# A two-helix minibinder for chloramphenicol acetyltransferase

The target is chloramphenicol acetyltransferase from Bacillota, possibly just one domain of it: MGIIKTIKLLRCKLLILKHKNITIGENSTFGRGTVFYAPNKMTIGNNVYIGKYCSFETDIEISDDVLFGNNVGLIGKYDHDYSCIGKSIKDSPWIGEQDYCFKGKNLKIVIERDTWIGYGAVIVSGVRIGRGSVVAAGSLVLKDVEPYTIVAGNPARKITKRFTADQIEEHELLYTGNENGE

The starting design is a minibinder of 72 residues: DDDEEFEDYLDIKDLLEQIESYMKELEEELANSDGEDAEELRKLLKELNSEADKLKKAFKEMFGDDFEDEDN

A model of the two together, with the target as the first chain:
């Protein structure tokens, strides 16, 4: 086994050992400097590539066959309670506190199968990235992305579809990704 | 390529530091444990130490120097 593969496997093993609320599936890897935190839960599926220096710091569900570039941020939208009259935000409750009750407590990011999240993109909690979609480099995604859609910009908006309708149908028939639930 | 070799150096060094730091935490936990909890910690420490040794060997083969092991 090559040293690079060994490094990748050990990173994943350490992640699971150190974080009881985080799981990562088979054939999935992440690069040096990438950090993980979830107030409640984070699941990463099979065959996922995560680049270097990413910050996955909210509740997240990542399905199979997802590609992340370097410097991707998956972050909480409401990690700090900014509604407390008479208190600074720094001194207000934070989502990591056990009894946090501000909005966003149950929000998560969902990234469906066969997606590409480009270098330096940022996605906030509460957003779903539909299967087969592409988030262009440097995009700020504040809203759901429909399946097979390419989005770009700050804030991100639809640029085009990845495939025509007929191509989507053909792709789905030929695609043999994750076989969970068979 | 010098850039790729430097990235590999950083990857191995970072991972070894993380493993050794985590092992230190587990050794402290072991000192306060007994019975089945202590035995599980010993098994984990043995596994982590084996993985660290593999990485140290690979580091020496790639770079010709021993990794700094300040405590062992």
């Amino acid at each position: 086994m090559g040293i690079i593969k060994t490094i990748k496997l050990l990173r994943c093993k350490l992640l699971i050992l150190k974080h009881k609320n985080i799981t990562i599936g088979e054939n999935s890897t992440f690069g040096r400097g990438t950090v993980f935190y979830a107030p409640n839960k984070m699941t990463i599926g099979n065959n996922v590539y995560i680049g270097k220096y990413c910050s996955f710091e909210t509740d997240i569900e990542i399905s199979d066959d997802v590609l992340f570039g370097n410097n991707v941020g998956l972050i909480g939208k409401y990690d700090h309670d900014y509604s407390c009259i008479g208190k600074s935000i720094k001194d207000s409750p934070w989502i990591g506190e056990q009894d946090y009750c501000f909005k966003g407590k149950n929000l998560k990011i969902v990234i469906e199968r066969d997606t590409w999240i480009g270098y330096g993109a940022v996605i906030v909690s509460g957003v779903r990235i539909g299967r087969g979609s592409v988030v262009a480099a440097g995009s700020l995604v504040l809203k759901d992305v429909e399946p097979y859609t390419i989005v770009a910009g700050n804030p991100a908006r639809k640029i085009t579809k990845r495939f025509t309708a007929d191509q989507i149908e053909e792709h789905e028939l030929l695609y043999t990704g994750n076989e969970n639930g068979e | 390529d010098d850039d790729e070799e430097f990235e590999d150096y950083l990857d191995i060094k970072d991972l070894l530091e993380q493993i050794e730091s985590y092992m230190k935490e587990l050794e402290e936990e072991l000192a306060n444990s007994d019975g089945e909890d202590a035995e599980e910690l010993r098994k984990l420490l043995k596994e982590l130490n084996s993985e660290a040794d593999k990485l140290k060997k690979a580091f020496k083969e790639m770079f010709g120097d021993d990794f700094e092991d300040e405590d062992n």

The site lies mostly on a helical stretch of the target, where hydrophobic I3, I7, L10, L14 and L17 are interspersed with T6 and positively charged R11, K13 and K18. Target loops add two more positive residues, R32 and K52. The binder meets this surface with two helices. All structures and effects on binding described here come from computational prediction, with none measured in a laboratory.

## Along the target's hydrophobic stripe

What does I19Y, in the binder's first helix, do?

It gives a better predicted binder. The isoleucine rests against target L10 and L14. Tyrosine keeps the L14 contact and forms a hydrogen bond to the backbone of L10. Other contacts shift too: binder D8 reaches target I4, binder L48 meets target L17 as binder Y22 leaves it, and binder D11 trades its salt bridge with target R11 for a backbone hydrogen bond. The gain could come from the ring, its hydroxyl or this resettling. I19Y is carried forward.

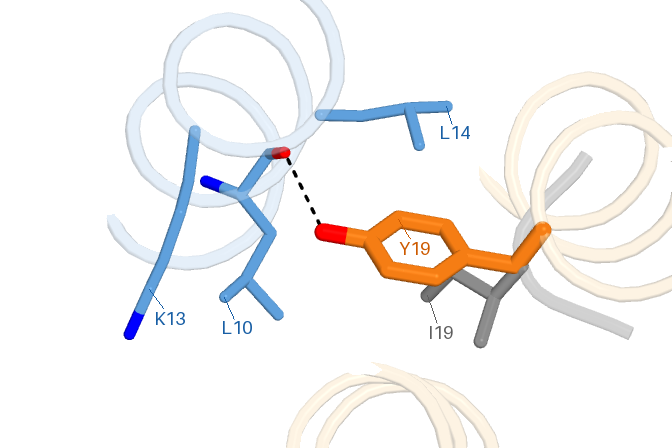
I19Y is shown with the old side chain in gray, the new one in orange, and target L10, K13 and L14 in blue. Here and below, any dashes link polar atoms that lie close in one sampled model; the text goes by what most predictions agree on, which may be fewer bonds.

How does the design respond to E17Q, two residues earlier?

Computed binding stays about the same. Neither glutamate nor glutamine makes a lasting contact with the target here, so removing the charge probably has little to act on. The edit is not kept.

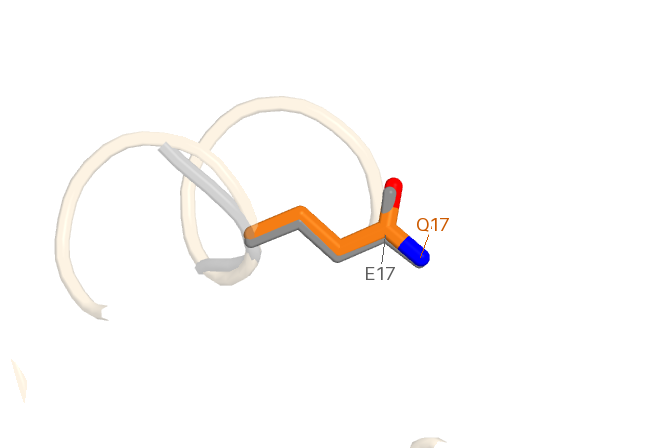
E17Q is shown, with no target residue near enough to draw.

What follows from M62V, in the second helix?

The mutant is about level with the best design so far in predicted binding. Valine, though shorter and branched, lies against target I3 as methionine does. Binder D11 and I12 pick up contacts with target I7 and I3, respectively, while D11 loses its backbone hydrogen bond to target R11 and binder E47 its packing against target K13. These shifts may offset one another. M62 stays.

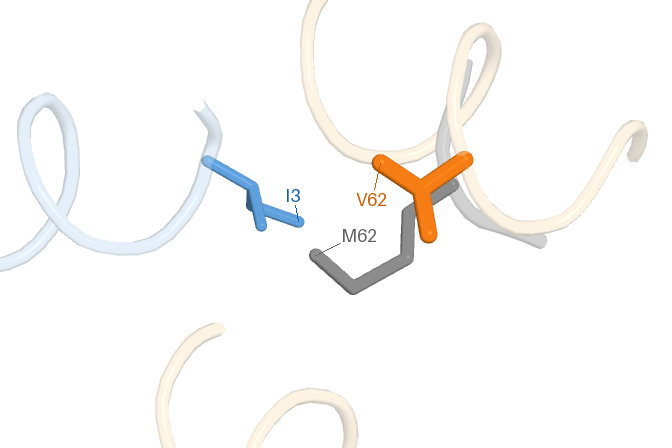
M62V is shown beside target I3.

What happens when Y22W exchanges one aromatic residue for another in the first helix?

Computed binding goes down sharply. Binder Y22 leans on target K18, but with tryptophan the binder cannot be placed reliably, leaving no new contacts to examine. The larger double ring may not fit, or the tyrosine hydroxyl may matter in a way its contacts do not show. Y22 is retained.

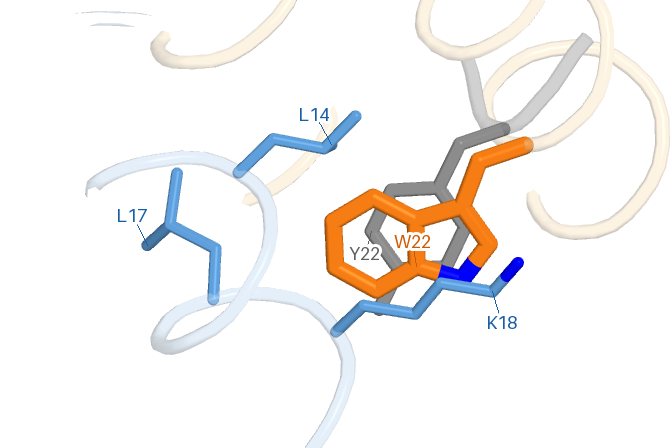
Y22W is shown with target L14, L17 and K18.

Does shortening an acidic side chain in the second helix, with E51D, matter?

Yes, computed binding goes up. Both glutamate and aspartate touch target L10 and K13 and form a salt bridge with K13. Elsewhere, binder L48 loses its packing against target L17, so the contacts do not explain the gain. One possibility is that aspartate, with one fewer rotatable bond, gives up less freedom to make the same charge pair. E51D joins I19Y in the best design so far.

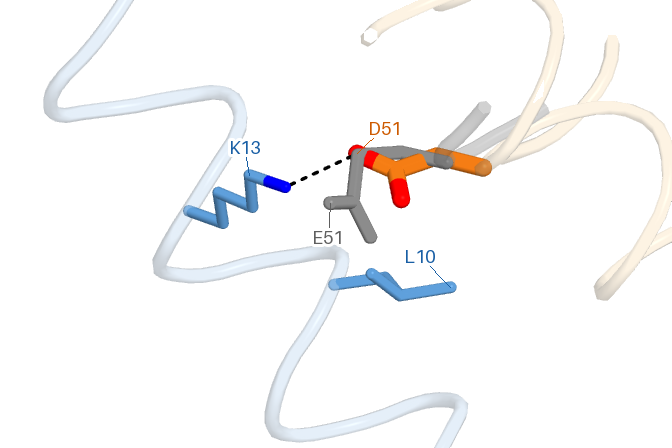
E51D is shown next to target L10 and K13.

What is the effect of D8L/M62N, one edit in each helix?

The pair makes a better predicted binder. Binder D8 touches target I4, whereas the new leucine settles against target I3. Binder M62 also contacts I3, and asparagine gives that up. Meanwhile binder A58 gains target I3, binder L55 loses target I7, and binder D11 gains I7 and recovers its salt bridge with target R11 in place of the backbone hydrogen bond.

Leucine plausibly takes over the job of covering hydrophobic target I3, but neither edit is tested alone. Both are carried forward.

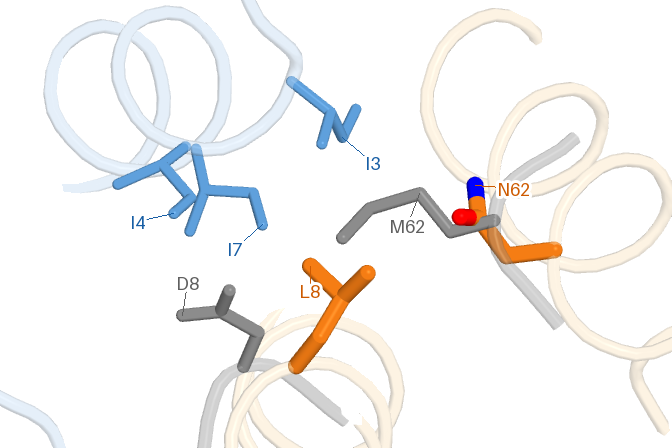
D8L/M62N is shown with target I3, I4 and I7.

## The charged flanks and the binder's outer surface

How does E7K/L10I/D11T/E47I compare with the best design so far?

It is a poorer predicted binder. Binder E7 forms salt bridges with target R32 and K52, while lysine, which shares their charge, finds no steady partner. Threonine at binder position 11 still touches target I7 but loses the bridges to target R11 and R32. In the second helix, isoleucine replaces the bridge from E47 to target K13 with only a glancing touch on target K13 and L17. Binder I10 keeps leucine's contact with target R32.

The lost charge pairs are the likely cost, although their shares cannot be separated. None of the edits is kept.

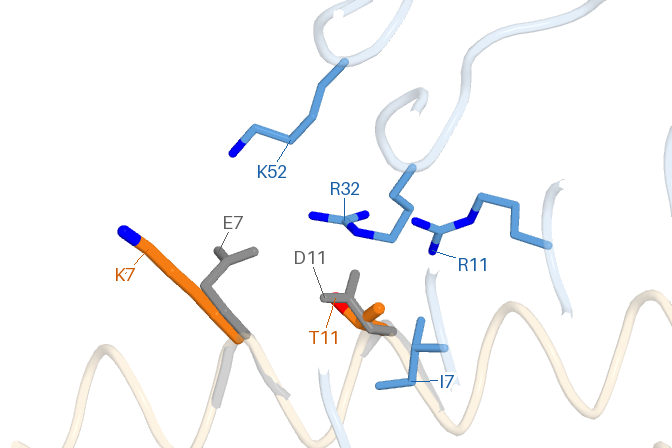
D11T and E7K are shown with target I7, R11, R32 and K52.

And E28A, farther along the first helix?

Predicted binding is essentially unchanged. Neither side chain engages the target steadily. Alanine generally favors helices, but that brings no evident benefit here, and E28 remains.

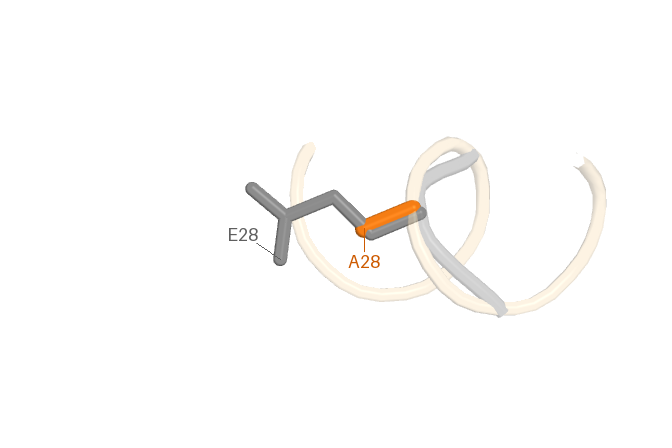
E28A is shown, with no target residue within drawing range.

What comes of E7K/Q18M/L48M/L55Y, spread over both helices?

Computed binding goes down a long way, and no dependable bound arrangement emerges. Beforehand, binder E7 pairs with target R32 and K52, and binder L55 sits against target L10. Binder Q18 only grazes target L14, and binder L48 grazes target L14 and L17. Reversing the charge at position 7 could cause repulsion, and tyrosine at 55 could crowd the interface, but the methionines cannot be cleared of blame. The mutant is set aside.

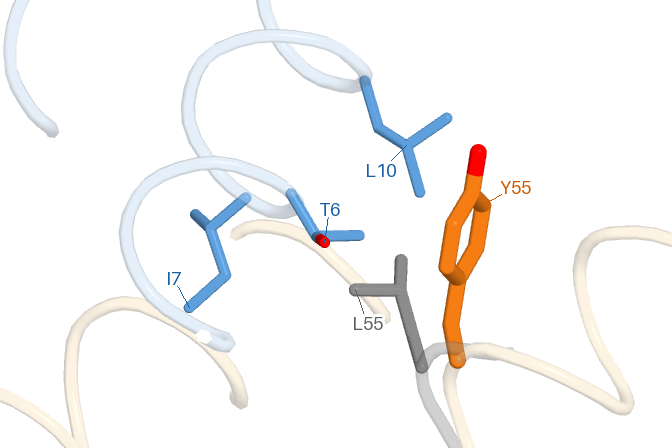
L55Y is shown with target T6, I7 and L10, with the mutant laid onto the earlier design's pose.

Where does D11N/D51R leave the design?

It becomes a far poorer predicted binder. Binder D11 touches target I7 and pairs with target R11 and R32, while binder D51 touches target L10 and pairs with target K13. The mutant has no trustworthy placement, so the explanation rests on chemistry. Asparagine keeps roughly the shape of aspartate without its charge, and arginine would bring a long, positive side chain up to the target's lysine. Together they may weaken the hold of both helices. Both aspartates stay.

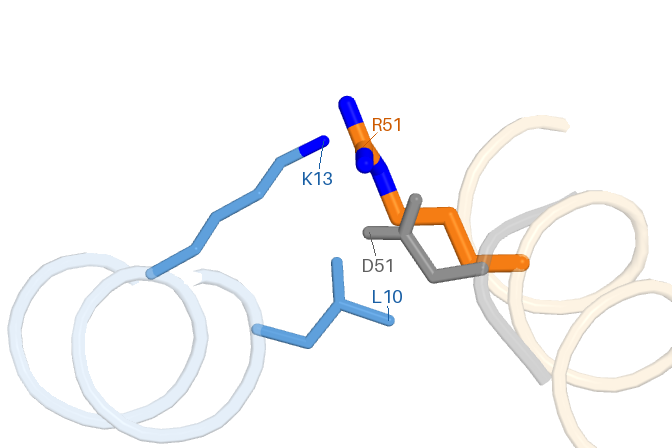
D51R is shown with target L10 and K13, with the mutant superimposed on the earlier design's pose.

What about D14S/Q18D in the first helix, combined with D37E/D53N in the second?

Computed binding holds about steady. Serine at binder position 14 lies against target R32 just as aspartate does. That aspartate has no salt bridge in the best design so far, which may be why its charge seems dispensable. Binder position 18 brushes target L14 before and after, and positions 37 and 53 have no regular contact in either form. The edits are not adopted.

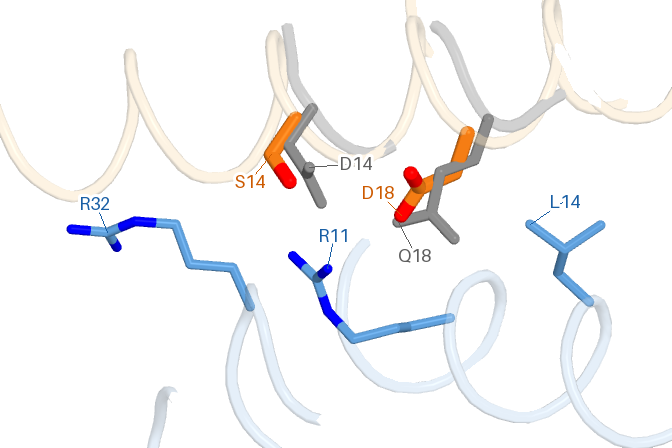
D14S and Q18D are shown with target R11, L14 and R32.

Does removing a hydroxyl from the first helix, with Y9F, change anything?

Hardly: the mutant is a comparable predicted binder. Although its neighbors in the sequence reach the target, binder position 9 makes no persistent contact with either ring. Y9 stays.

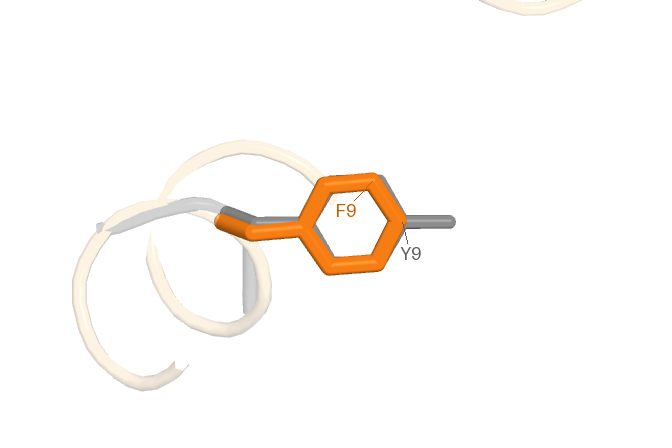
Y9F is shown, with no target residue close enough to include.

How does the binder fare with L10H, one position along?

There is little change in computed binding. Histidine rests against target R32 as leucine does, suggesting that this contact does not require a strongly hydrophobic side chain. The best design so far keeps its leucine.

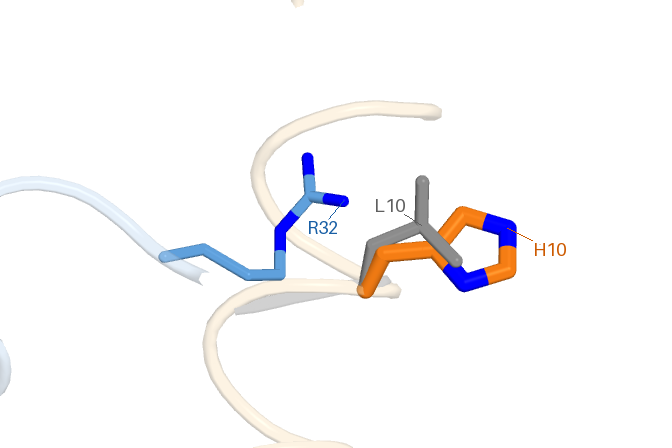
Binder edit L10H is shown beside target R32.

## Where the stripe meets the charges

What does D11Q/D14Q/Y19M/D51M do?

Computed binding goes down. At binder position 11, glutamine offers a hydrogen bond to target R11 in place of salt bridges to target R11 and R32 and contact with target I7. Binder Q14 still touches target R32. Binder M19 stays against target L10 and L14 without tyrosine's backbone hydrogen bond. Binder M51 spreads across target L10, K13, L14 and L17 but cannot form the salt bridge to K13. Elsewhere, binder E7 loses its bridge to target K52, and binder L10 loses contact with target R32.

Broader hydrophobic contact apparently fails to repay the combined losses, and the mutant is dropped.

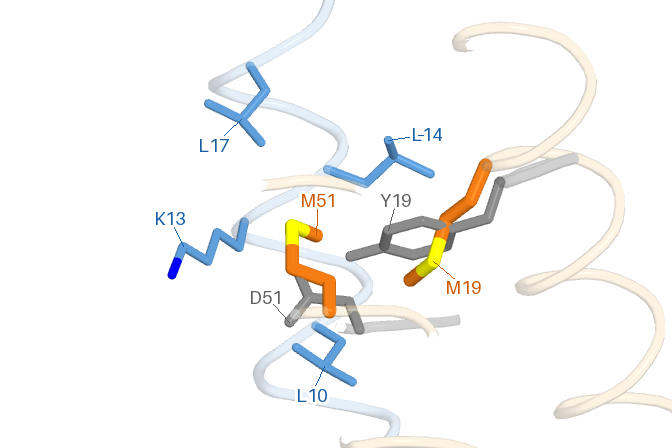
D51M and Y19M are shown with target L10, K13, L14 and L17.

What is the result of L10E/Y19F/A58G/D69R?

This mutant is a better predicted binder. Binder F19 keeps the contacts with target L10 and L14, so the design can improve without tyrosine's hydrogen bond. Binder E10 lies against target R32, where its negative charge may help, although no salt bridge appears. In the second helix, glycine at 58 only skims target I3, which alanine contacts more fully. Binder position 69, in a loop, has no steady contact before or after.

The contacts do not reveal the source of the gain, and no single edit can be credited. All four are kept.

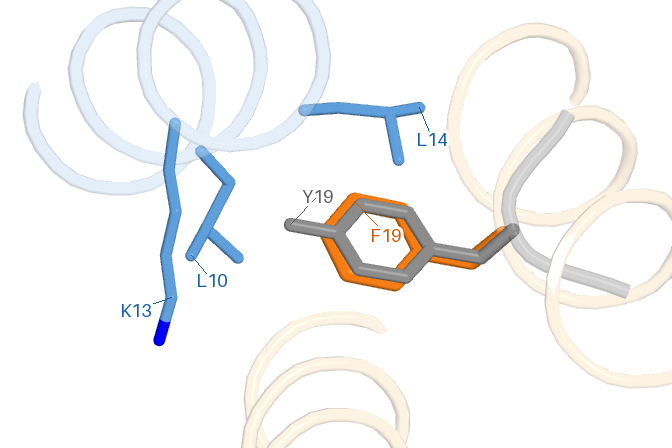
Y19F is shown with target L10, K13 and L14.

How does F6E/D14S, both in the first helix, turn out?

Predicted binding is much the same. Binder position 6 has no steady hold on the target as either phenylalanine or glutamate, and serine at 14 again preserves the contact with target R32. This supports the idea that position 14 need not be charged. Neither edit is carried forward.

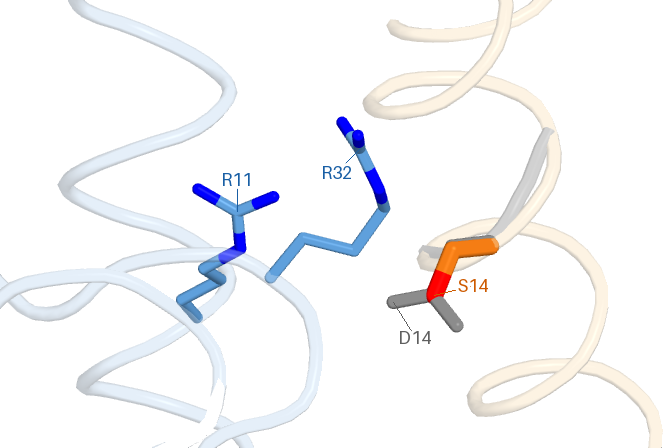
D14S is shown with target R11 and R32.

## The whole interface

The best design overall carries D8L/L10E/I19F/E51D/A58G/M62N/D69R. It is a far better predicted binder than the start, and its interface is modelled with confidence.

Its sequence is: DDDEEFELYEDIKDLLEQFESYMKELEEELANSDGEDAEELRKLLKELNSDADKLKKGFKENFGDDFEREDN

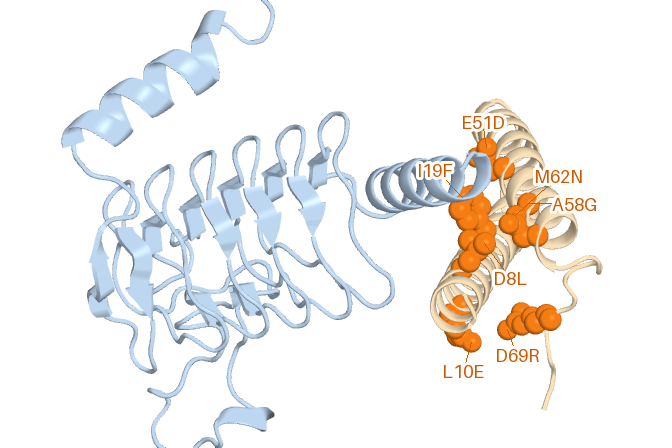
The final complex is shown with the target in pale blue, the binder in pale orange, and side chains that differ from the start as orange spheres.

The predictions favor hydrophobic cover along the target's helix. Binder L8, I12 and L15 together cover target I3, I7 and L10, while binder L55 and L44 meet target L10 and L17, respectively. An aromatic ring, tyrosine or phenylalanine, suits binder position 19 beside target L10 and L14. Tyrosine suits position 22 beside target L14 and K18.

Around that stripe, the predictions favor acids that pair with the target's positive residues: binder E7 with target R32 and K52, binder D11 with target R11 and R32, and binder E47 and D51 with target K13. Aspartate is preferred to glutamate at 51. Binder positions 10, 14 and 62 are more permissive, and single edits at 9, 17 and 28 make little difference.

The predictions argue against tryptophan at 22, and against neutralizing or reversing the acids that form salt bridges. Those acids are only ever removed alongside other edits, but every mutant that does so is a poorer predicted binder.